Interviewer: The target is a TlpA family protein disulfide reductase from Burkholderiales, possibly a single domain of it: MHPQPKPTAPVSFVNGDGAPMQLDQLQGRVLLLNIWATWCAPCRQEMPSLDRLQAKLGGPDFEVVALSIDHDAKGLAQVKTFYSQVGIRHLRIFQDPTATAGFNLGTAGVPTTLLIDRQGRELGRLTGAAEWDSENAIKLVRSTLSP

The starting design is a 66-residue minibinder: MSNYEVARRAMLSMSREDVERLIERILAGGLTDPRKRSYARAYARALAEVGRVSEELKERFRRALQ

Here is the predicted structure of the unmutated complex.
């Protein structure tokens, strides 16, 4: 975790209907922002745990934002197909059709997961897969929700 | 998966026009940040190996990363 949180870079994307969105439109919630792609095996392996975390802790104060970097409209269709095949039920669909979110956030690879406070400041990041519904992960997220 | 593997997959799956737009967006985003520079270098490596963009754009990208 960062000792002094840093503002998160601007990121633009689309939702499951293809409607434009910006990351700062989600301010007010703690976000677990996951940068992933359908062709990334470790991304696919961890996605069910992200969905379970969303089921457990998602609400007006917290959201897991699984942001795909699969490019163009084909990428959005690929994300929808993956969600259906794996049985993702709680995560919203978010996709950057330009595939530049990783550059804008300065990621070192995929998957990369950022924890973002209610004011849009990055508290920390992890490169690589994790079990996001583990007791340690839930404890971490809950610690950001308490005053 | 490393940024190089990300870049290589993108370049093999995208049209030439989309690759050029991606490179233009990277150039426009500014390359003074070390993490952004590292990301961009991964794309430059992939472009040199498999890319199909104009020689002018390749030169602009190379100069930005020197």
């Amino acid at each position: 975790m960062h000792p002094q949180p840093k503002p998160t870079a601007p990121v633009s994307f689309v939702n499951g209907d293809g409607a434009p969105m910006q990351l700062d439109q989600l301010q007010g919630r703690v976000l677990l922002l996951n940068i992933w792609a359908t062709w990334c095996a470790p991304c696919r392996q961890e996605m069910p745990s992200l969905d379970r975390l969303q089921a457990k802790l998602g609400g007006p104060d917290f959201e897991v934002v699984a942001l795909s970097i699969d490019h163009d409209a084909k990428g959005l269709a690929q994300v929808k197909t993956f969600y259906s095949q794996v049985g993702i039920r709680h995560l919203r669909i978010f996709q950057d059709p330009t595939a530049t979110a990783g550059f804008n956030l300065g990621t070192a690879g995929v998957p990369t997961t950022l924890l973002i406070d209610r004011q849009g400041r990055e508290l920390g990041r992890l490169t690589g897969a994790a079990e996001w519904d583990s007791e340690n992960a839930i404890k971490l997220v809950r610690s950001t929700l308490s005053p | 998966m490393s940024n190089y593997e990300v870049a290589r997959r993108a370049m093999l799956s995208m049209s030439r026009e989309d690759v050029e737009r991606l490179i233009e967006r990277i150039l426009a985003g500014g390359l003074t940040d070390p993490r952004k520079r590292s990301y961009a270098r991964a794309y430059a490596r992939a472009l040199a190996e498999v890319g199909r963009v104009s020689e002018e754009l390749k030169e602009r990208f190379r100069r930005a990363l020197q």

Where do they meet?

Designer: The binder's N-terminus and first helix lie against target W39, C40, P42 and the loop from T107 to V110. Its second and third helices gather around target T100 and F103, and the stretch after its first helix reaches target H71. All structures and binding outcomes here are computed predictions, with nothing measured in an assay. Each trial makes replacements in the template, the best binder so far, and is compared with it.

Interviewer: The first trial is M1E/M14G/K36E. What do the original residues touch?

Designer: M1 rests against target W39, C40 and P42, with a backbone hydrogen bond to V110. M14 meets target H71, and K36 lies along target F103 and N104. Predicted binding is greatly reduced, and no reliable bound arrangement emerges. Losing nonpolar surface in several places may be responsible, but the replacements cannot be judged separately.

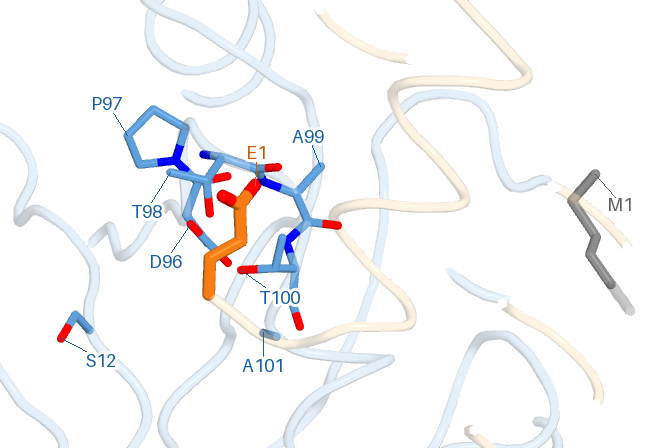
M1E, with the variant laid onto the earlier design's pose and target S12 and D96 to A101 drawn; in close-ups the old side chain is gray, the new one orange and the target blue. The close-ups each come from a single predicted structure, whose polar contacts are dashed; the text counts only contacts that most of the models share.

Interviewer: What about S13R?

Designer: S13, in the first helix, has no consistent target contact. The replacement is predicted to boost binding and enters the template. R13 reaches target W39, binder M1 and V6 gain contact with target V110, and binder R9 hydrogen-bonds to the W39 backbone. Arginine's long side chain probably covers tryptophan surface that serine cannot reach.

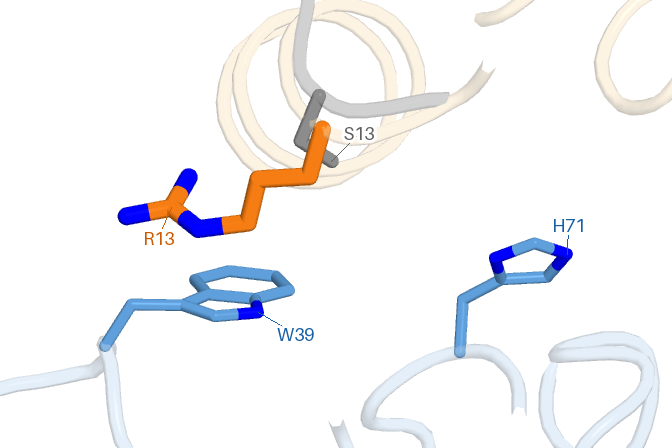
S13R with target W39 and H71.

Interviewer: And Y39L, in the third helix?

Designer: Binder Y39 sits against target G102 and F103. The variant is a much poorer predicted binder. Leucine keeps F103 but loses G102, despite a new contact between binder V6 and target G109. A broad ring likely suits the flat surface that a glycine leaves exposed on a helix.

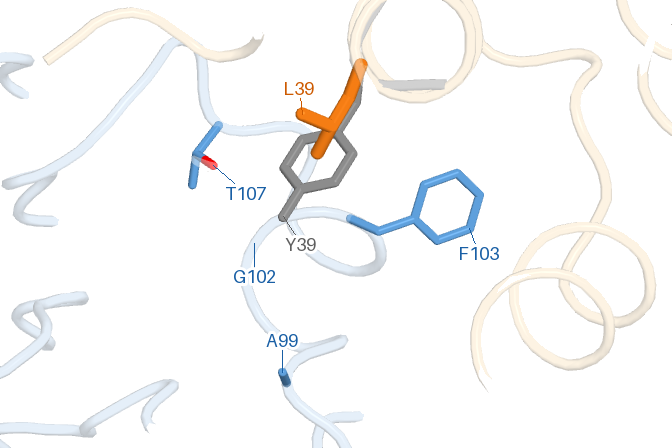
Y39L with target A99, G102, F103 and T107.

Interviewer: What happens with R25N?

Designer: R25 extends from the second helix across target T98 and T100. Predicted binding is weaker. Asparagine only grazes T100, apparently too short to span both threonines.

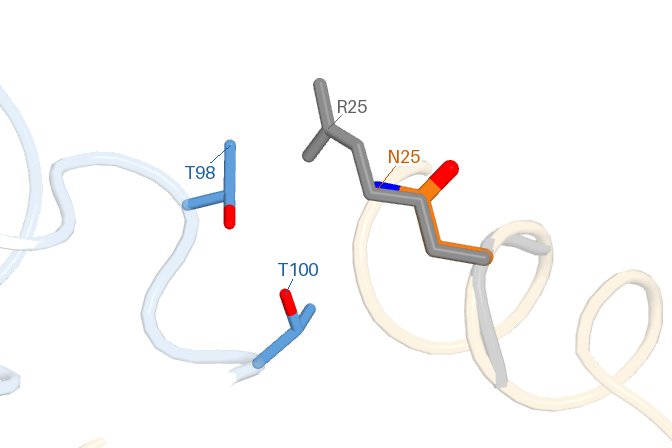
R25N with target T98 and T100.

Interviewer: How does R13Q fare?

Designer: R13 lies against target W39. Glutamine is predicted to diminish binding, and it hardly reaches that ring. As with serine, this suggests that arginine's length or its flat, charged tip matters here.

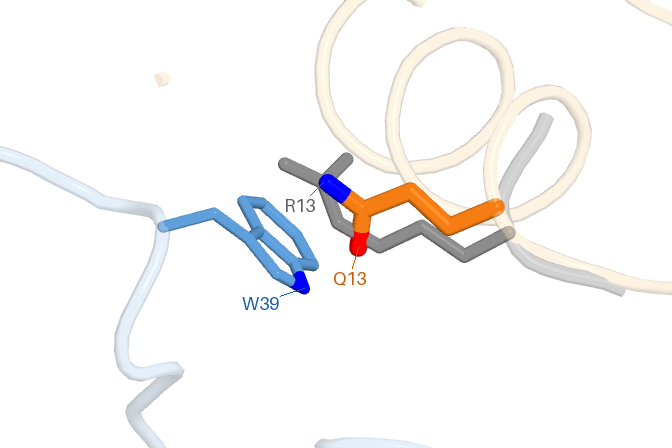
R13Q with target W39.

Interviewer: And R9S/R13Y/K36I together?

Designer: R9 and R13 both contact target W39, R9 also bonding to its backbone, while K36 meets target F103 and N104. Predicted binding is far weaker, with no dependable placement of the binder. Disturbing both aromatic patches at once may be too much, though no single replacement can be blamed.

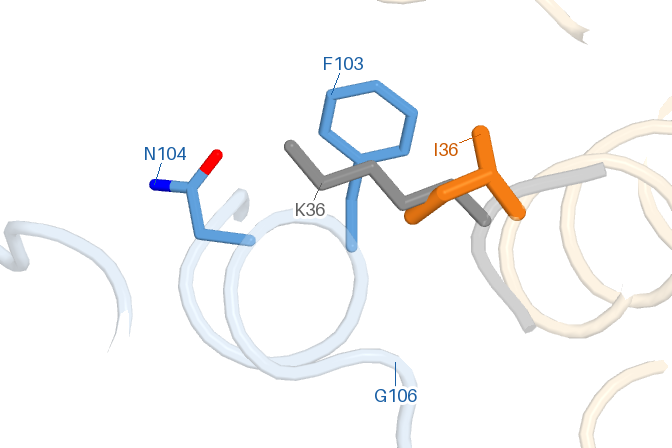
K36I with target F103, N104 and G106.

Interviewer: What does R35W do?

Designer: R35, in the third helix, touches target G106 and sits near the like charge of target R125. Predicted binding is sharply reduced. Tryptophan removes that charge pairing, keeps G106 and adds target A108, so the contacts don't explain the loss. Perhaps this charged edge suits a flexible, polar side chain better than a rigid ring.

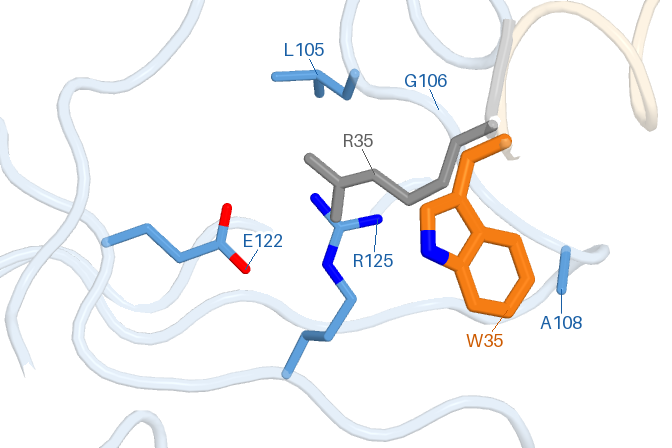
R35W with target L105, G106, A108, E122 and R125.

Interviewer: Take A10G/R25F/G29S.

Designer: A10 brushes target W39, R25 covers target T98 and T100, and G29 lightly meets target F103. The combination is predicted to diminish binding greatly, and the complex has no trustworthy arrangement. Glycine can destabilize a helix and the other replacements could crowd the interface, but these are untested possibilities.

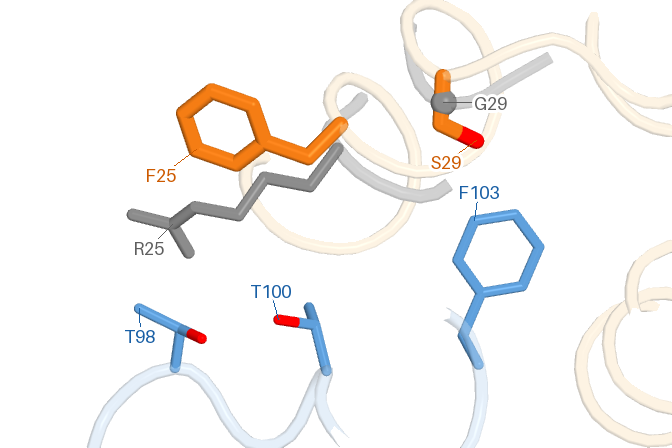
R25F/G29S, with the variant laid onto the earlier design's pose and target T98, T100 and F103 drawn.

Interviewer: And R35K?

Designer: Again the starting point is arginine against target G106, near target R125. Predicted binding is essentially unchanged, so the template keeps R35. Lysine preserves the G106 contact and lies near both target R125 and target K6. Either long, positive side chain seems acceptable despite the neighboring charges.

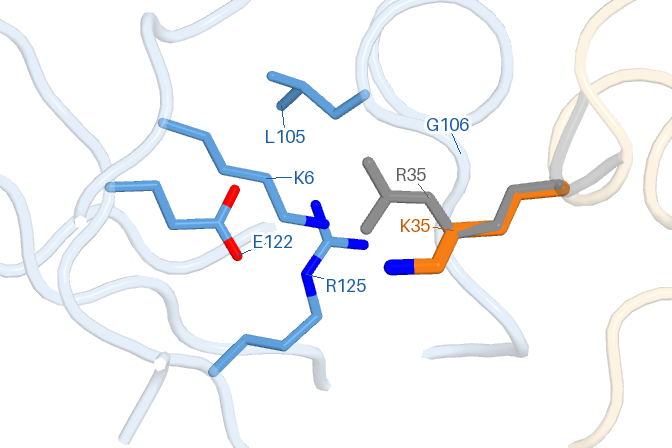
R35K with target K6, L105, G106, E122 and R125.

Interviewer: What about V6L/M14G/D18E?

Designer: V6 contacts target W39 and V110. M14 and D18 both meet target H71, with D18 near the negative target D72. This is a poorer predicted binder. L6 and E18 keep the same partners, but G14 loses H71. Binder M1 also loses target C40, and binder R9 its bond to the W39 backbone. Removing the methionine is a plausible cause, though it is not isolated.

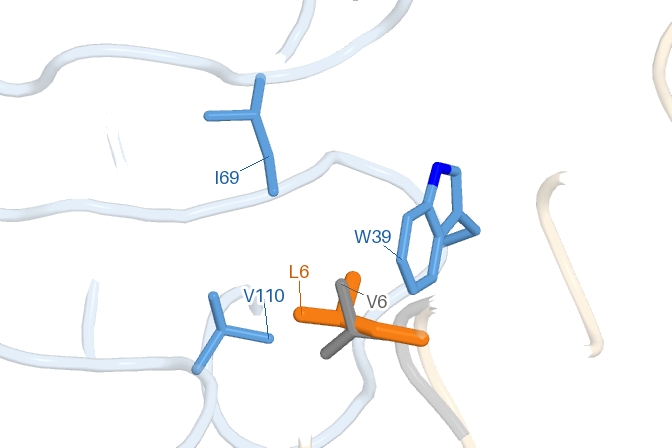
V6L with target W39, I69 and V110.

Interviewer: How about I26M, in the second helix?

Designer: I26 leans on target F103. Predicted binding is improved, and M26 is carried forward. Its partner is still F103, so the contacts alone give no explanation. An unbranched, flexible methionine may fit the ring more closely.

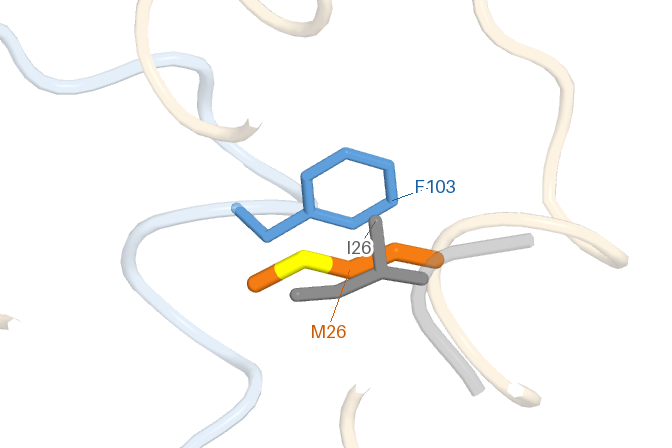
I26M with target F103.

Interviewer: And M1Y?

Designer: In this template M1 touches target W39, C40 and V110, and bonds to the V110 backbone. Predicted binding is weaker. Tyrosine keeps that bond, W39 and C40, and trades side-chain contact with V110 for P42. Binder V6 and R13 leave W39, meeting target I69 and D70 instead, R9 loses its backbone bond, and M14 gains target A99. The ring seems to shift the first helix, and the new contacts evidently do not compensate.

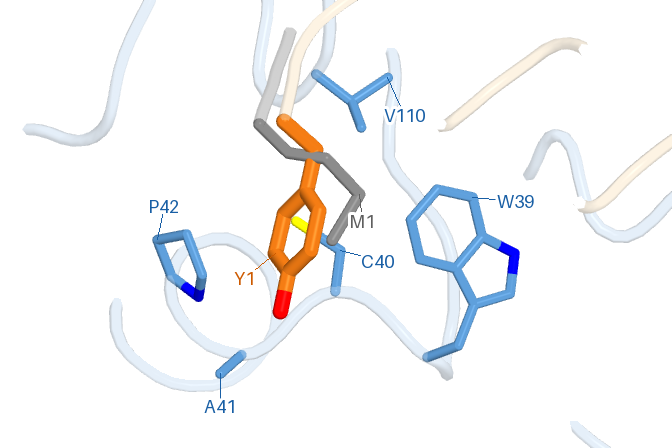
M1Y with target W39, C40, A41, P42 and V110.

Interviewer: What comes of R13T/M14G/V50D?

Designer: R13 contacts target W39 and M14 target H71, while V50, in the third helix, has no lasting target partner. The variant is a far poorer predicted binder. None of the new residues holds a steady target contact, and binder M1 and R9 lose interactions too. Gains elsewhere, including a salt bridge from binder R21 to target D72, fall short. Uncovering W39 and H71 could explain it, but D50 might also unsettle the binder's fold.

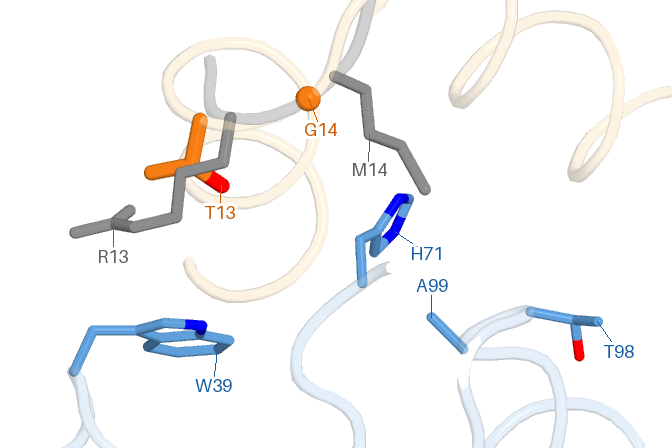
R13T/M14G with target W39, H71, T98 and A99.

Interviewer: And S2M/M26Y/L31Y?

Designer: S2 skims target A108 and G109, while M26 and the loop residue L31 press against target F103. Predicted binding is greatly reduced. Both tyrosines still meet F103, M2 meets A108, and binder N3 gains a backbone bond to A108, although binder V6 loses target V110. The added rings may crowd F103, but the contacts do not settle the cause.

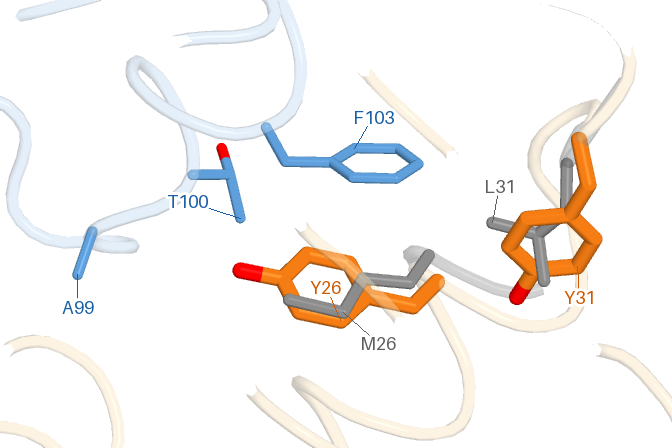
M26Y/L31Y with target A99, T100 and F103.

Interviewer: What about R9E/V19L/K36R?

Designer: R9 touches target W39 and bonds to its backbone, V19 has no regular target contact, and K36 lies along target F103 and N104. Predicted binding is stronger, and all three replacements join the template. R36 keeps F103 and hydrogen-bonds to the N104 backbone. E9 stays against W39 without the old bond, and L19 still has no steady partner. Binder M1 gains target P42, and binder L22 gains target T100. The new bond may help, as may subtler packing within the binder, but the credit belongs to the set.

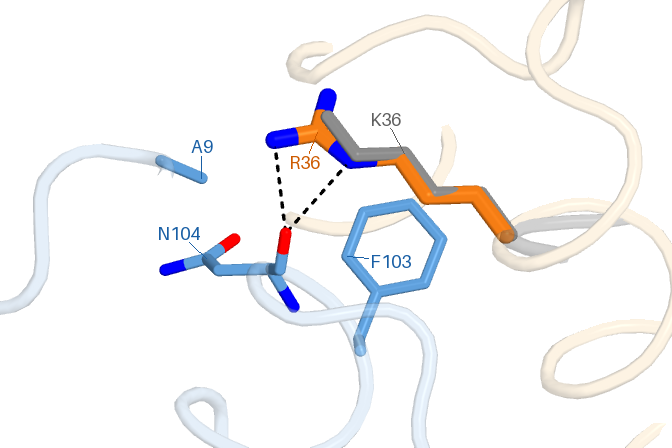
K36R with target A9, F103 and N104.

Interviewer: How does A40R turn out?

Designer: Binder A40, in the third helix, only just meets target F103. Arginine is predicted to diminish binding sharply. It makes fuller contact with F103, but binder L22 loses target T100. The longer side chain probably wedges into a space suited to a small one.

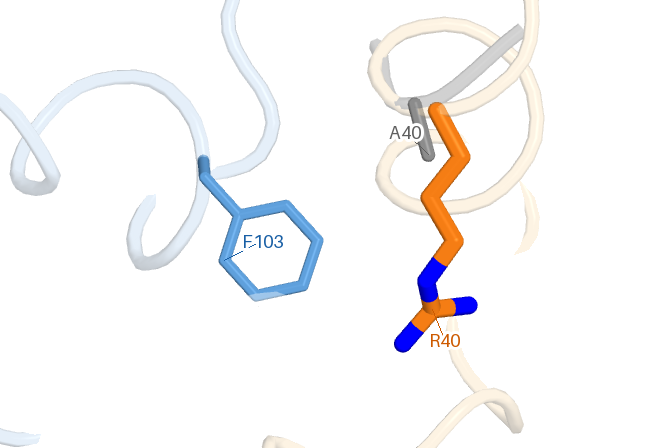
A40R with target F103.

Interviewer: And L22R?

Designer: L22, in the second helix, rests on target T100. Predicted binding is much weaker. R22 keeps T100 and bonds to the backbone of target A99, but binder R25 loses both threonines and binder M1 loses target P42. The new arginine likely displaces its positive neighbor, costing more than the bond returns.

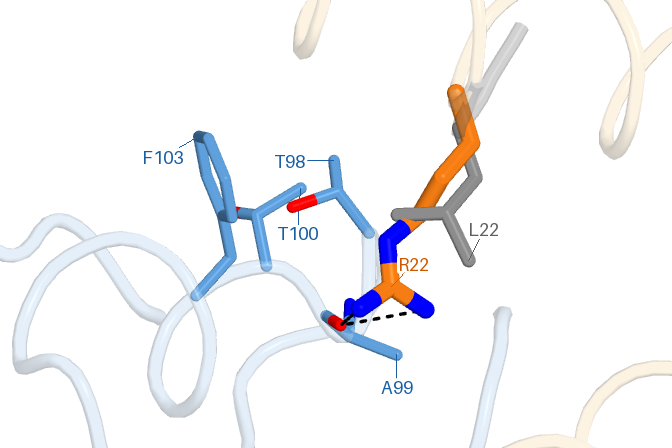
L22R with target T98, A99, T100 and F103.

Interviewer: Which design is best overall?

Designer: The template carrying R9E/S13R/V19L/I26M/K36R. It is a far better predicted binder than the start, with a confidently modelled interface. Its sequence is: MSNYEVAREAMLRMSREDLERLIERMLAGGLTDPRRRSYARAYARALAEVGRVSEELKERFRRALQ

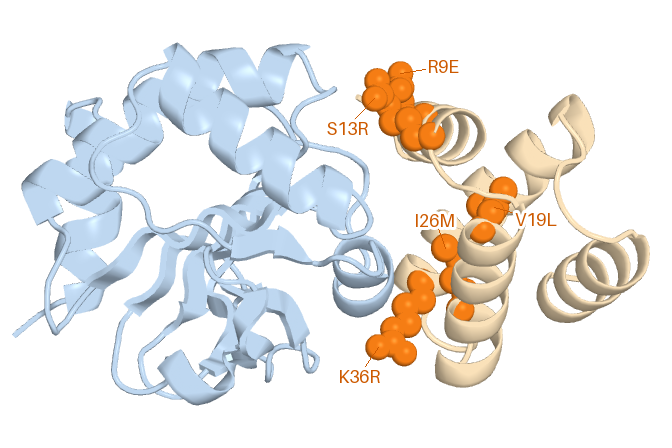
The final complex, with the target pale blue, the binder pale orange and side chains that differ from the start as orange spheres.

Interviewer: So what does this target want from a binder?

Designer: The predictions favor close coverage of two aromatic residues, target W39 and F103. Around W39, they favor methionine at binder position 1 and arginine at 13, supported by V6 and E9. Binder N3 bonds to the backbone of target T107 and G109, and M14 covers target H71, though neither is tested alone.

Around target F103, they favor methionine at binder position 26, the ring of Y39 and a small residue at 40, with L31 and R36 alongside. Target T98 and T100 suit a long arginine at binder position 25 next to a nonpolar L22, while binder position 35 accepts arginine or lysine.

They argue against shortening binder residues 13, 25 or 39, against tyrosine at 1 or tryptophan at 35, and against arginine at 22 or 40. An added contact can come with weaker predicted binding, especially when neighboring residues lose theirs.